Side chains at the interface between a nanobody and a bacterial mRNA interferase

The target, a bacterial mRNA interferase: MRGEIWGANLDPTKGREQSGTRPVLIVSVDPFNQGPAQLAIVIPLTRTDKRVRSHVPIAPPEGGLDERSFVMCEAVRSVSKERLTQRWGAVSGQTLAAVEERLRFLMGL

The starting binder, a nanobody of 120 residues: QVQLVESGGALVQPGGSLRLSCAASGRISSFYSIRWYRQAPGKEREWVAYILIRLDPTLYEDSVKGRFTISRDDARNTVYLQMNSLKPEDTAVYYCAALSSRGGLFYFYWGQGTQVTVSS

Here is the predicted structure of the unmutated complex.
């Protein structure tokens, strides 16, 4: 649901092997998440500090993260819900508000 | 191939205690973190606690803080979850998961789970 961190398979691997995942933050509203499109709008996280204004830092244990990570708001994208594998946790209301502010700024809203 | 085996699940009364074990087939020092998850009937699997292998800090979901303690025994390649002051809402299958990191990607390896039931 909105504000949750999930592992996402962002590489459409064809084999039956276990695929690696990347953590993403769900930012789409729950009516959309539960809707017929089978999509969620997510923002991937990185462990690399690029020192850019569009990144929001999160420290463990927030979101079920085990290392300091950055929400890359400029990388917001849609994904099929079938690509979401395991729930890691949820971010705080403060973190979600910071992400929303970055998204408004990036989109000129 | 990583194999994890949970044990120690049981039926206990509210207020009781239980210690779960997660035995790994390989060295636990080779993982990024070891985590405990639980899944109650009709619910999604949720994070409970984890330990960062290199730095040894322990972290807990808010609902279990102060009641649950995660620890490790490297010589036995085992991670423990000590659960105190158990409540009926703690009833779930408890899973141990090992997290490895390779090439910027994360891989979860899961045990089969152990049932914990808290009921009078």
């Amino acid at each position: 649901m909105r504000g949750e961190i999930w592992g996402a398979n962002l590489d459409p691997t064809k084999g039956r092997e276990q695929s690696g995942t990347r953590p993403v933050l769900i930012v789409s509203v729950d009516p959309f998440n539960q809707g017929p499109a089978q999509l969620a709008i997510v923002i991937p996280l990185t462990r690399t500090d690029k020192r850019v204004r569009s990144h929001v830092p999160i420290a463990p244990p927030e979101g079920g993260l085990d290392e300091r990570s950055f929400v890359m708001c400029e990388a917001v994208r849609s994904v099929s819900k079938e690509r979401l594998t395991q729930r890691w946790g949820a971010v705080s209301g403060q973190t979600l508000a910071a992400v929303e502010e970055r998204l408004r700024f990036l989109m000129g809203l | 191939q990583v194999q994890l085996v949970e044990s120690g699940g049981a039926l206990v009364q509210p207020g009781g205690s239980l210690r779960l074990s997660c035995a790994a087939s390989g060295r636990i020092s080779s993982f990024y973190s070891i985590r405990w998850y639980r899944q109650a009937p009709g619910k999604e699997r949720e994070w409970v606690a984890y330990i960062l292998i290199r730095l040894d800090p322990t972290l807990y979901e808010d609902s279990v803080k102060g009641r649950f303690t995660i620890s490790r025994d490297d010589a036995r390649n085992t991670v423990y979850l000590q659960m105190n002051s158990l409540k009926p809402e703690d009833t779930a299958v408890y899973y141990c998961a090992a997290l490895s990191s390779r090439g910027g990607l994360f891989y979860f390896y899961w045990g089969q789970g152990t049932q914990v039931t808290v009921s009078s």

The site combined target strand residues, including Thr21, Arg22, Pro23, Thr46 and Trp88, with loops at Gln18 to Gly20, Arg47 to Thr48, Pro60 to Glu67 and Gln86 to Arg87. In the starting complex, the binder's CDR1 and CDR2 loops faced the acidic stretch around target Asp66, while CDR3 ran alongside target Thr21 and reached Arg22, Arg47 and Trp88. Residues are numbered sequentially along each chain, without an antibody numbering scheme.

All structures and binding outcomes described here were predicted by computation, and none was measured. Each round mutated the incumbent, meaning the best design up to that point, and was judged against it.

1. With Tyr50Leu + Leu105His + Phe106Thr, predicted affinity fell. In the starting binder, Tyr50 had hydrogen-bonded to the backbone of target Leu65, Leu105 had rested on target Gly20 and Arg22, and Phe106 had lain against target Pro23, Arg47 and Trp88. The variant could not be placed reliably on the target. Removing two aromatic rings plausibly cost packing, but no single mutation could be blamed.

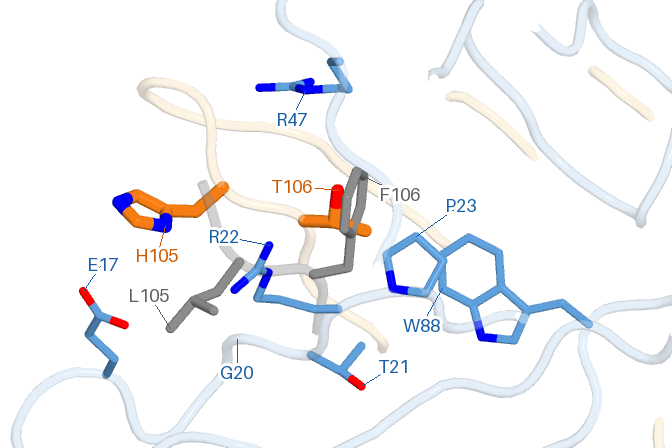
Phe106Thr and Leu105His near target Gly20, Arg22, Pro23 and Trp88, with old side chains in gray, new ones in orange and target residues in blue. Here and below, any dashes link polar atoms that lie close in one sampled model; the text goes by what most predictions agree on, which may be fewer bonds.

2. Tyr32Arg + Phe106Glu + Tyr107Thr weakened the modelled interaction. Binder Tyr32 had contacted target Asp66 and Glu67, and binder Tyr107 had covered target Ser19 and Gly20. No dependable structure emerged to show the new contacts. One possible cost was placing a charged carboxylate where the Phe106 ring had met largely nonpolar surface.

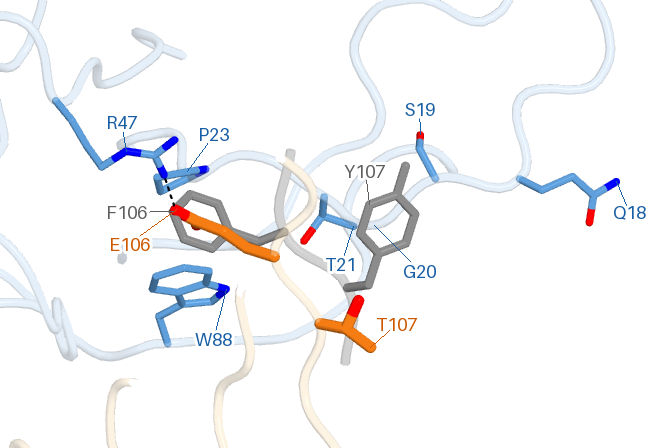
Phe106Glu and Tyr107Thr with target Ser19, Gly20, Pro23, Arg47 and Trp88.

3. Phe106Tyr alone left predicted affinity about the same, and the starting design remained the incumbent. Tyrosine retains the ring that had met target Pro23, Arg47 and Trp88, which may explain the tolerance. The variant's binding geometry was uncertain, however, so the added hydroxyl could not be assigned a role.

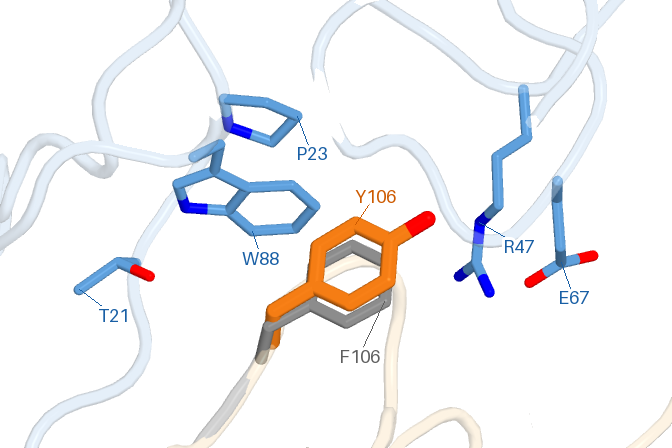
Phe106Tyr among target Thr21, Pro23, Arg47, Glu67 and Trp88.

4. Ser33Glu + Tyr50Trp + Phe106Ile lowered predicted affinity. Binder Ser33 had hydrogen-bonded to target Asp66, so glutamate there risked bringing like charges together. Tryptophan also added bulk at position 50, and isoleucine replaced a flat ring with a branched chain at 106. Any of these could have contributed, and the complex was too uncertain to offer further clues.

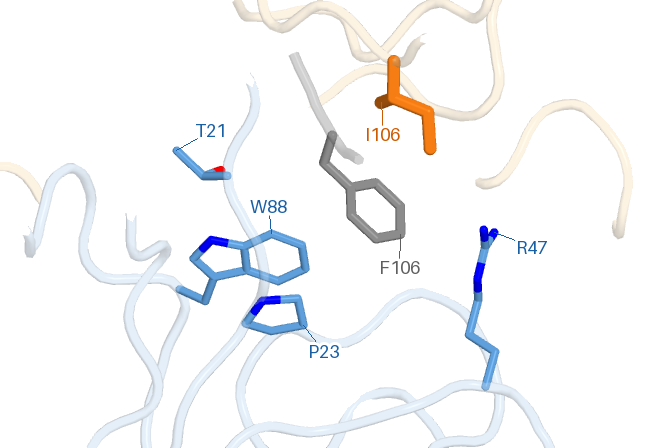
Phe106Ile, with the variant laid onto the earlier design's pose, beside target Thr21, Pro23, Arg47 and Trp88.

5. After Tyr32Ala, the modelled interaction was essentially unchanged, and the mutation was not kept. The tyrosine had leaned on target Asp66 and Glu67 and hydrogen-bonded to the latter, whereas alanine only grazed Asp66. Those contacts apparently contributed little net energy, as can happen when water offers equally good hydrogen bonds.

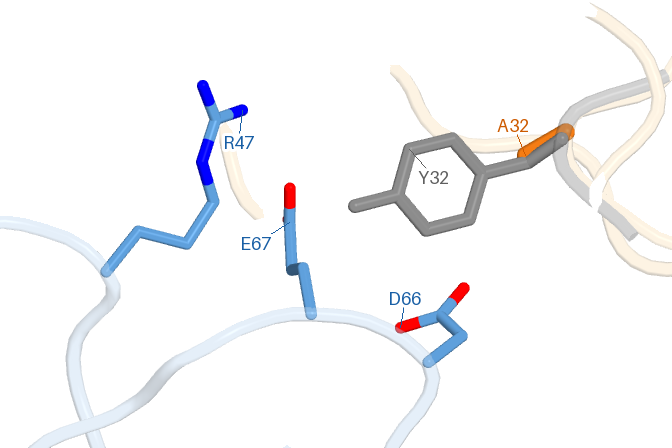
Tyr32Ala beside target Arg47, Asp66 and Glu67.

6. With Leu52Phe + Gly104Glu + Phe106Tyr, predicted affinity rose sharply, and the variant became the incumbent. In CDR2, Leu52 had contacted only target Asp66, while phenylalanine also reached Pro61 and Gly64. In CDR3, Gly104 had hardly met the target. Glutamate there formed a salt bridge with target Arg22 and hydrogen bonds to Thr46, Thr48 and the Arg47 backbone, a set of partners well suited to a carboxylate. Binder Tyr106 preserved the ring packing and the backbone pairing with target Thr21. Elsewhere, binder Tyr50 gained a hydrogen bond to the target Trp88 backbone, and framework Tyr37 replaced Trp110 against target Gln86. Since Phe106Tyr alone had been neutral, the other two mutations were the likelier sources of the gain, in unknown shares.

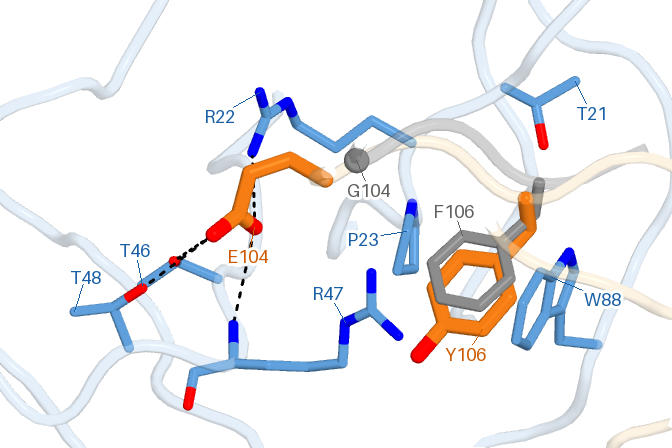
Phe106Tyr and Gly104Glu with target Thr21, Arg22, Thr46, Arg47, Thr48 and Trp88.

7. Phe52Gln made the modelled interaction much weaker. Glutamine hydrogen-bonded to the backbone of target Leu65 and Asp66 but gave up the ring's packing across Pro61, Gly64 and Asp66. Nearby, binder Tyr50 lost its hold on target Trp88. The new polar bonds seemed a poor exchange for a broad face lying against proline and glycine.

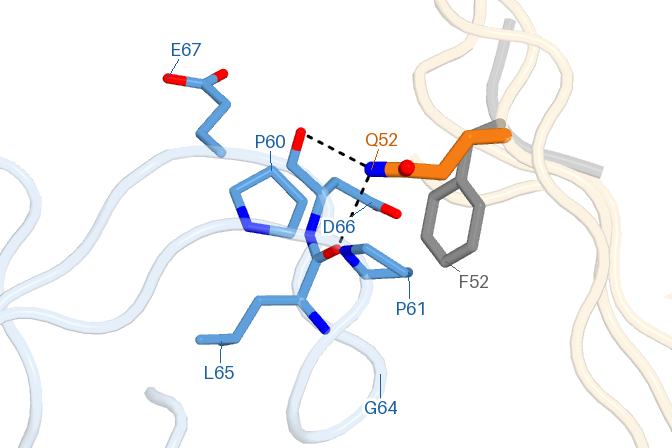
Phe52Gln against target Pro61, Gly64, Leu65 and Asp66.

8. Tyr50Leu + Tyr106His + Phe108Asn brought a large fall in predicted affinity. All three original rings had touched target Trp88, and Tyr50 had also hydrogen-bonded to the backbone of target Arg87 and Trp88. The variant had no trustworthy placement. Thinning the aromatic cluster around that tryptophan was a reasonable, though unconfirmed, explanation.

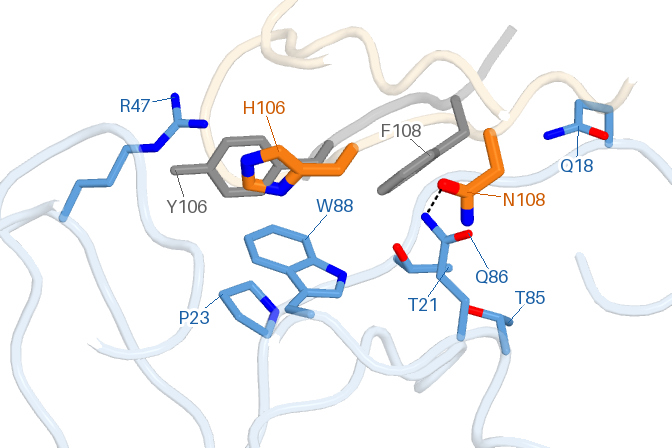
Tyr106His and Phe108Asn near target Thr21, Pro23, Gln86 and Trp88.

9. On mutation Leu59Arg, predicted affinity dropped steeply. This CDR2 leucine had only brushed target Pro61 and Gly64, and arginine made fuller contact with Pro61, so the local contacts did not explain the result. The cost may have been indirect: binder Tyr32, Tyr37 and Tyr50 lost contacts with target Arg47, Gln86 and Trp88, respectively.

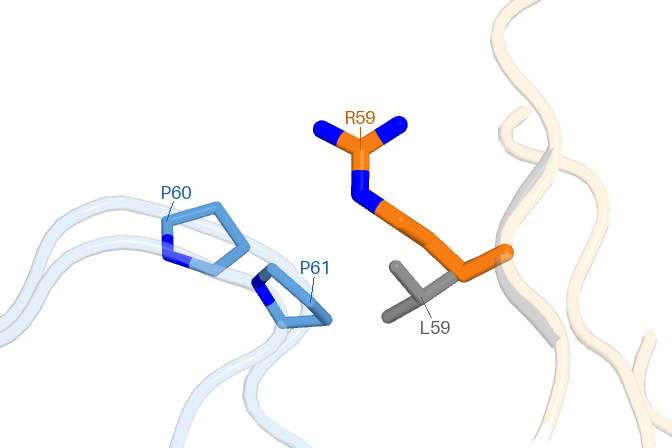
Leu59Arg beside target Pro60 and Pro61, with the old binder laid onto the new pose.

10. Leu99Val strengthened the modelled interaction and was carried forward. Leucine at this CDR3 position had rested against target Trp88, whereas valine made only a glancing contact with target Asp66. The contacts did not account for the gain, although a shorter side chain might have let its neighbours settle more comfortably.

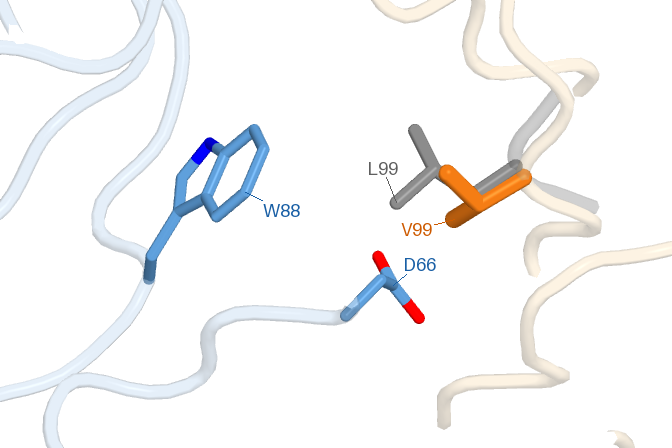
Leu99Val with target Asp66 and Trp88.

11. Under Phe52His + Tyr106His + Phe108Tyr, the modelled interaction became far weaker, with no reliable bound arrangement. The original rings had covered target Pro61, Pro23 and Trp88, among other residues. Every replacement was still aromatic, which suggested that ring size and polarity mattered too, though the responsible position could not be identified.

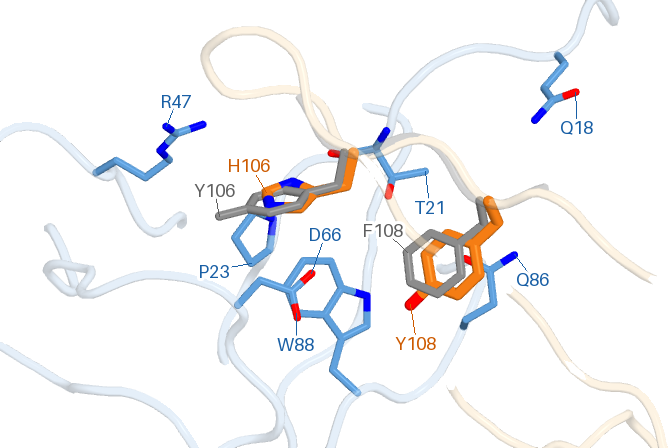
Tyr106His and Phe108Tyr among target Thr21, Pro23, Arg47, Gln86 and Trp88.

12. Tyr106Met reduced predicted affinity. Methionine kept the backbone hydrogen bonds to target Thr21 and the contact with Trp88, but it reached Asp66 in place of Pro23 and Arg47. Because the backbone pairing survived, the loss pointed to side-chain shape. A flat six-membered ring probably fitted better than a flexible chain, consistent with the near equivalence of phenylalanine and tyrosine.

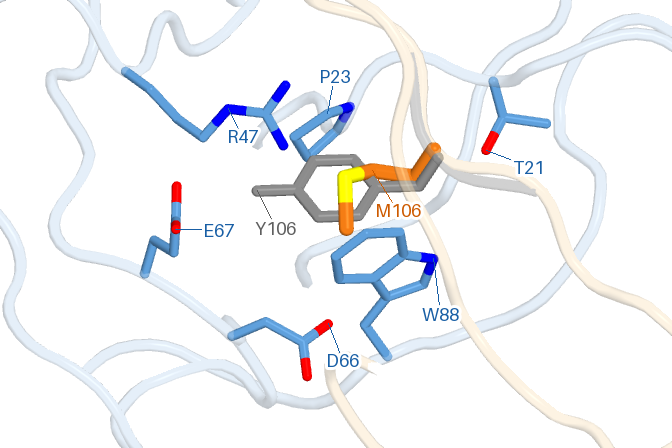
Tyr106Met near target Thr21, Pro23, Arg47, Asp66 and Trp88.

13. With Phe52Ile, predicted affinity fell a long way. Like the starting leucine, isoleucine contacted target Asp66 without covering Pro61 or Gly64. Binder Tyr50 again lost its contacts with target Trp88, as in round 7. Hydrophobicity alone therefore appeared insufficient at position 52, where the reach of a phenyl ring may also have supported Tyr50.

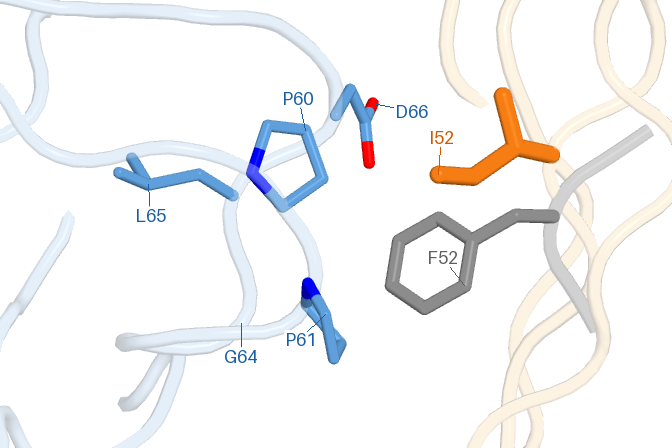
Phe52Ile against target Pro60, Pro61, Gly64, Leu65 and Asp66.

14. Tyr32Lys + Arg35His + Tyr107Gln greatly weakened the modelled interaction. Binder Arg35 had formed a salt bridge with target Asp66 and a hydrogen bond to the Gly64 backbone, while binder Tyr107 had lain along target Gln18 to Gly20. Histidine, shorter and mostly uncharged, would struggle to replace that arginine. Position 32 had earlier tolerated alanine, making the other two mutations the stronger suspects, but the new contacts could not be established.

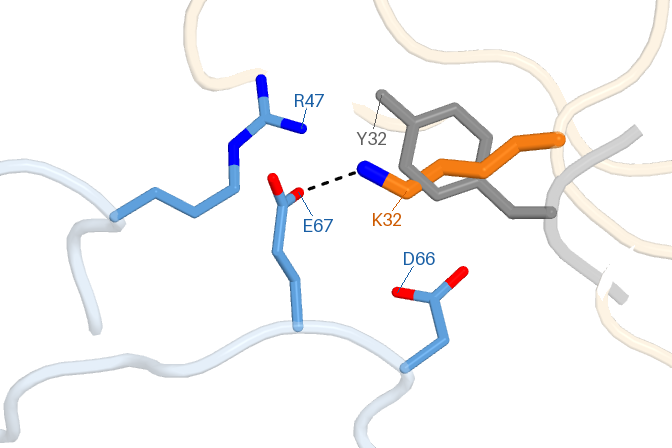
Tyr32Lys beside target Arg47, Asp66 and Glu67.

15. Pro57Thr raised predicted affinity, giving a new incumbent. Neither residue at this CDR2 position made a lasting contact with the target, but binder Tyr50 gained a hydrogen bond to the backbone of target Arg87. Proline restricts backbone geometry, so its removal may have allowed the loop to position Tyr50 more favorably.

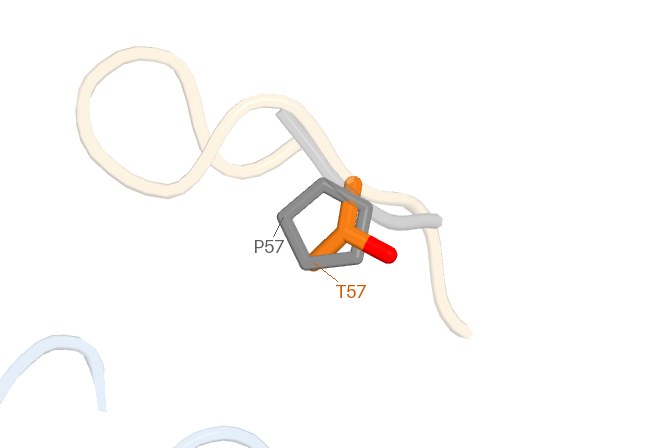
Pro57Thr, with no target residue close enough to be drawn.

16. Tyr32Trp made no appreciable difference to predicted affinity, so tyrosine stayed. Both rings lay against target Asp66 and Glu67, and tryptophan packed against target Arg47 where tyrosine had hydrogen-bonded to it. Added contacts elsewhere, such as binder Trp47 with target Arg87, brought no net benefit. Together with round 5, this suggested that size mattered little at position 32.

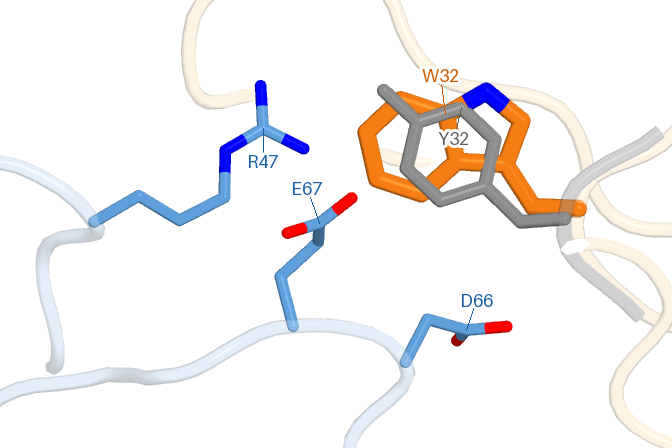
Tyr32Trp with target Arg47, Asp66 and Glu67.

17. Gly103Glu + Glu104Tyr + Tyr106Gln sent predicted affinity sharply down. Binder position 103 lost its backbone hydrogen bond to target Arg47. Tyrosine at 104 merely skimmed target Arg22 and Arg47, forfeiting the glutamate's salt bridge and hydrogen bonds. Glutamine at 106 held on to target Thr21 and Trp88 but left Pro23. The dismantled polar network was a likely contributor, although its effect was not isolated.

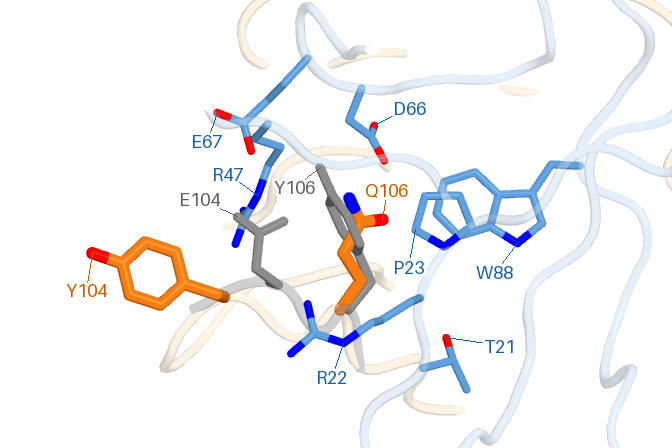
Tyr106Gln and Glu104Tyr among target Thr21, Arg22, Pro23, Arg47 and Trp88.

18. After Phe108Lys, the modelled interaction was much weaker. Phenylalanine had sat against target Gln86 and Trp88, which lysine scarcely reached, and binder Tyr37 lost its hydrogen bond to the target Arg87 backbone. Gains elsewhere, including binder Trp110 against target Gln86, did not compensate. A flexible, charged chain was apparently a poor partner for the target's indole ring at this spot.

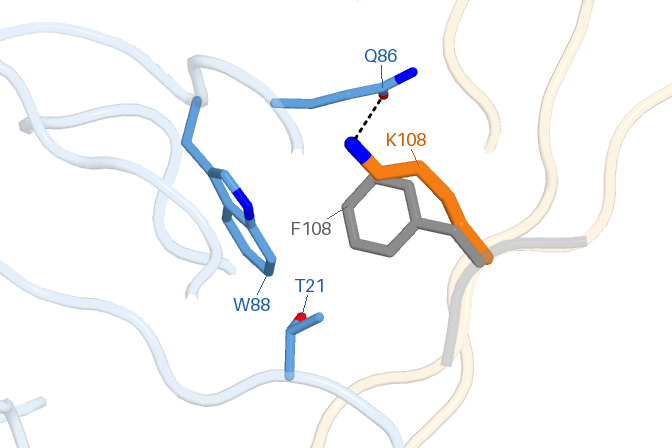
Phe108Lys near target Thr21, Gln86 and Trp88.

The best design overall was the incumbent from round 15, whose predicted affinity was far above that of the start. It carried Leu52Phe + Pro57Thr + Leu99Val + Gly104Glu + Phe106Tyr, and its interface was modelled with confidence.

Its sequence: QVQLVESGGALVQPGGSLRLSCAASGRISSFYSIRWYRQAPGKEREWVAYIFIRLDTTLYEDSVKGRFTISRDDARNTVYLQMNSLKPEDTAVYYCAAVSSRGELYYFYWGQGTQVTVSS

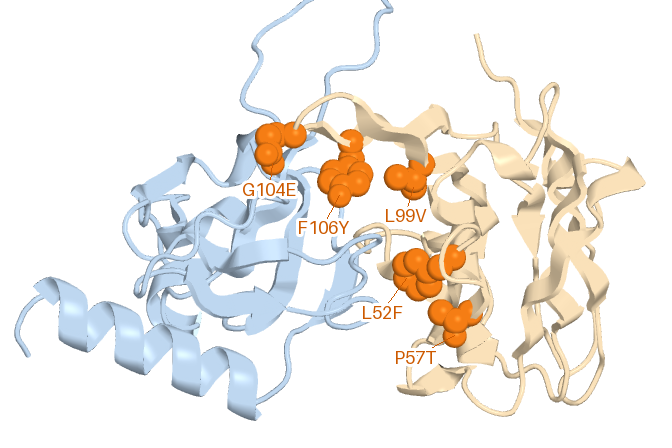
The whole final complex, with the target in pale blue, the binder in pale orange and side chains that differ from the start as orange spheres.

Against this target, the predictions favored aromatic packing at three binder positions, each supported by single mutations: phenylalanine at 52 across target Pro61 and Gly64, tyrosine or phenylalanine at 106 against target Pro23 and Trp88, and phenylalanine at 108 against target Gln86 and Trp88. They also favored designs with matched polar partners, namely Glu104 for target Arg22, Thr46 and Thr48, Arg35 for target Asp66, and Tyr50 for the target backbone at Arg87 and Trp88. That evidence was less direct, since those positions changed only in combinations.

Valine at binder position 99 and threonine at 57 improved predicted affinity with little or no target contact, while position 32 accepted both alanine and tryptophan. The changes the predictions argued against were aliphatic or polar chains in place of the rings at 52, 106 and 108, arginine at 59, and combinations that removed the salt bridges made by Arg35 or Glu104.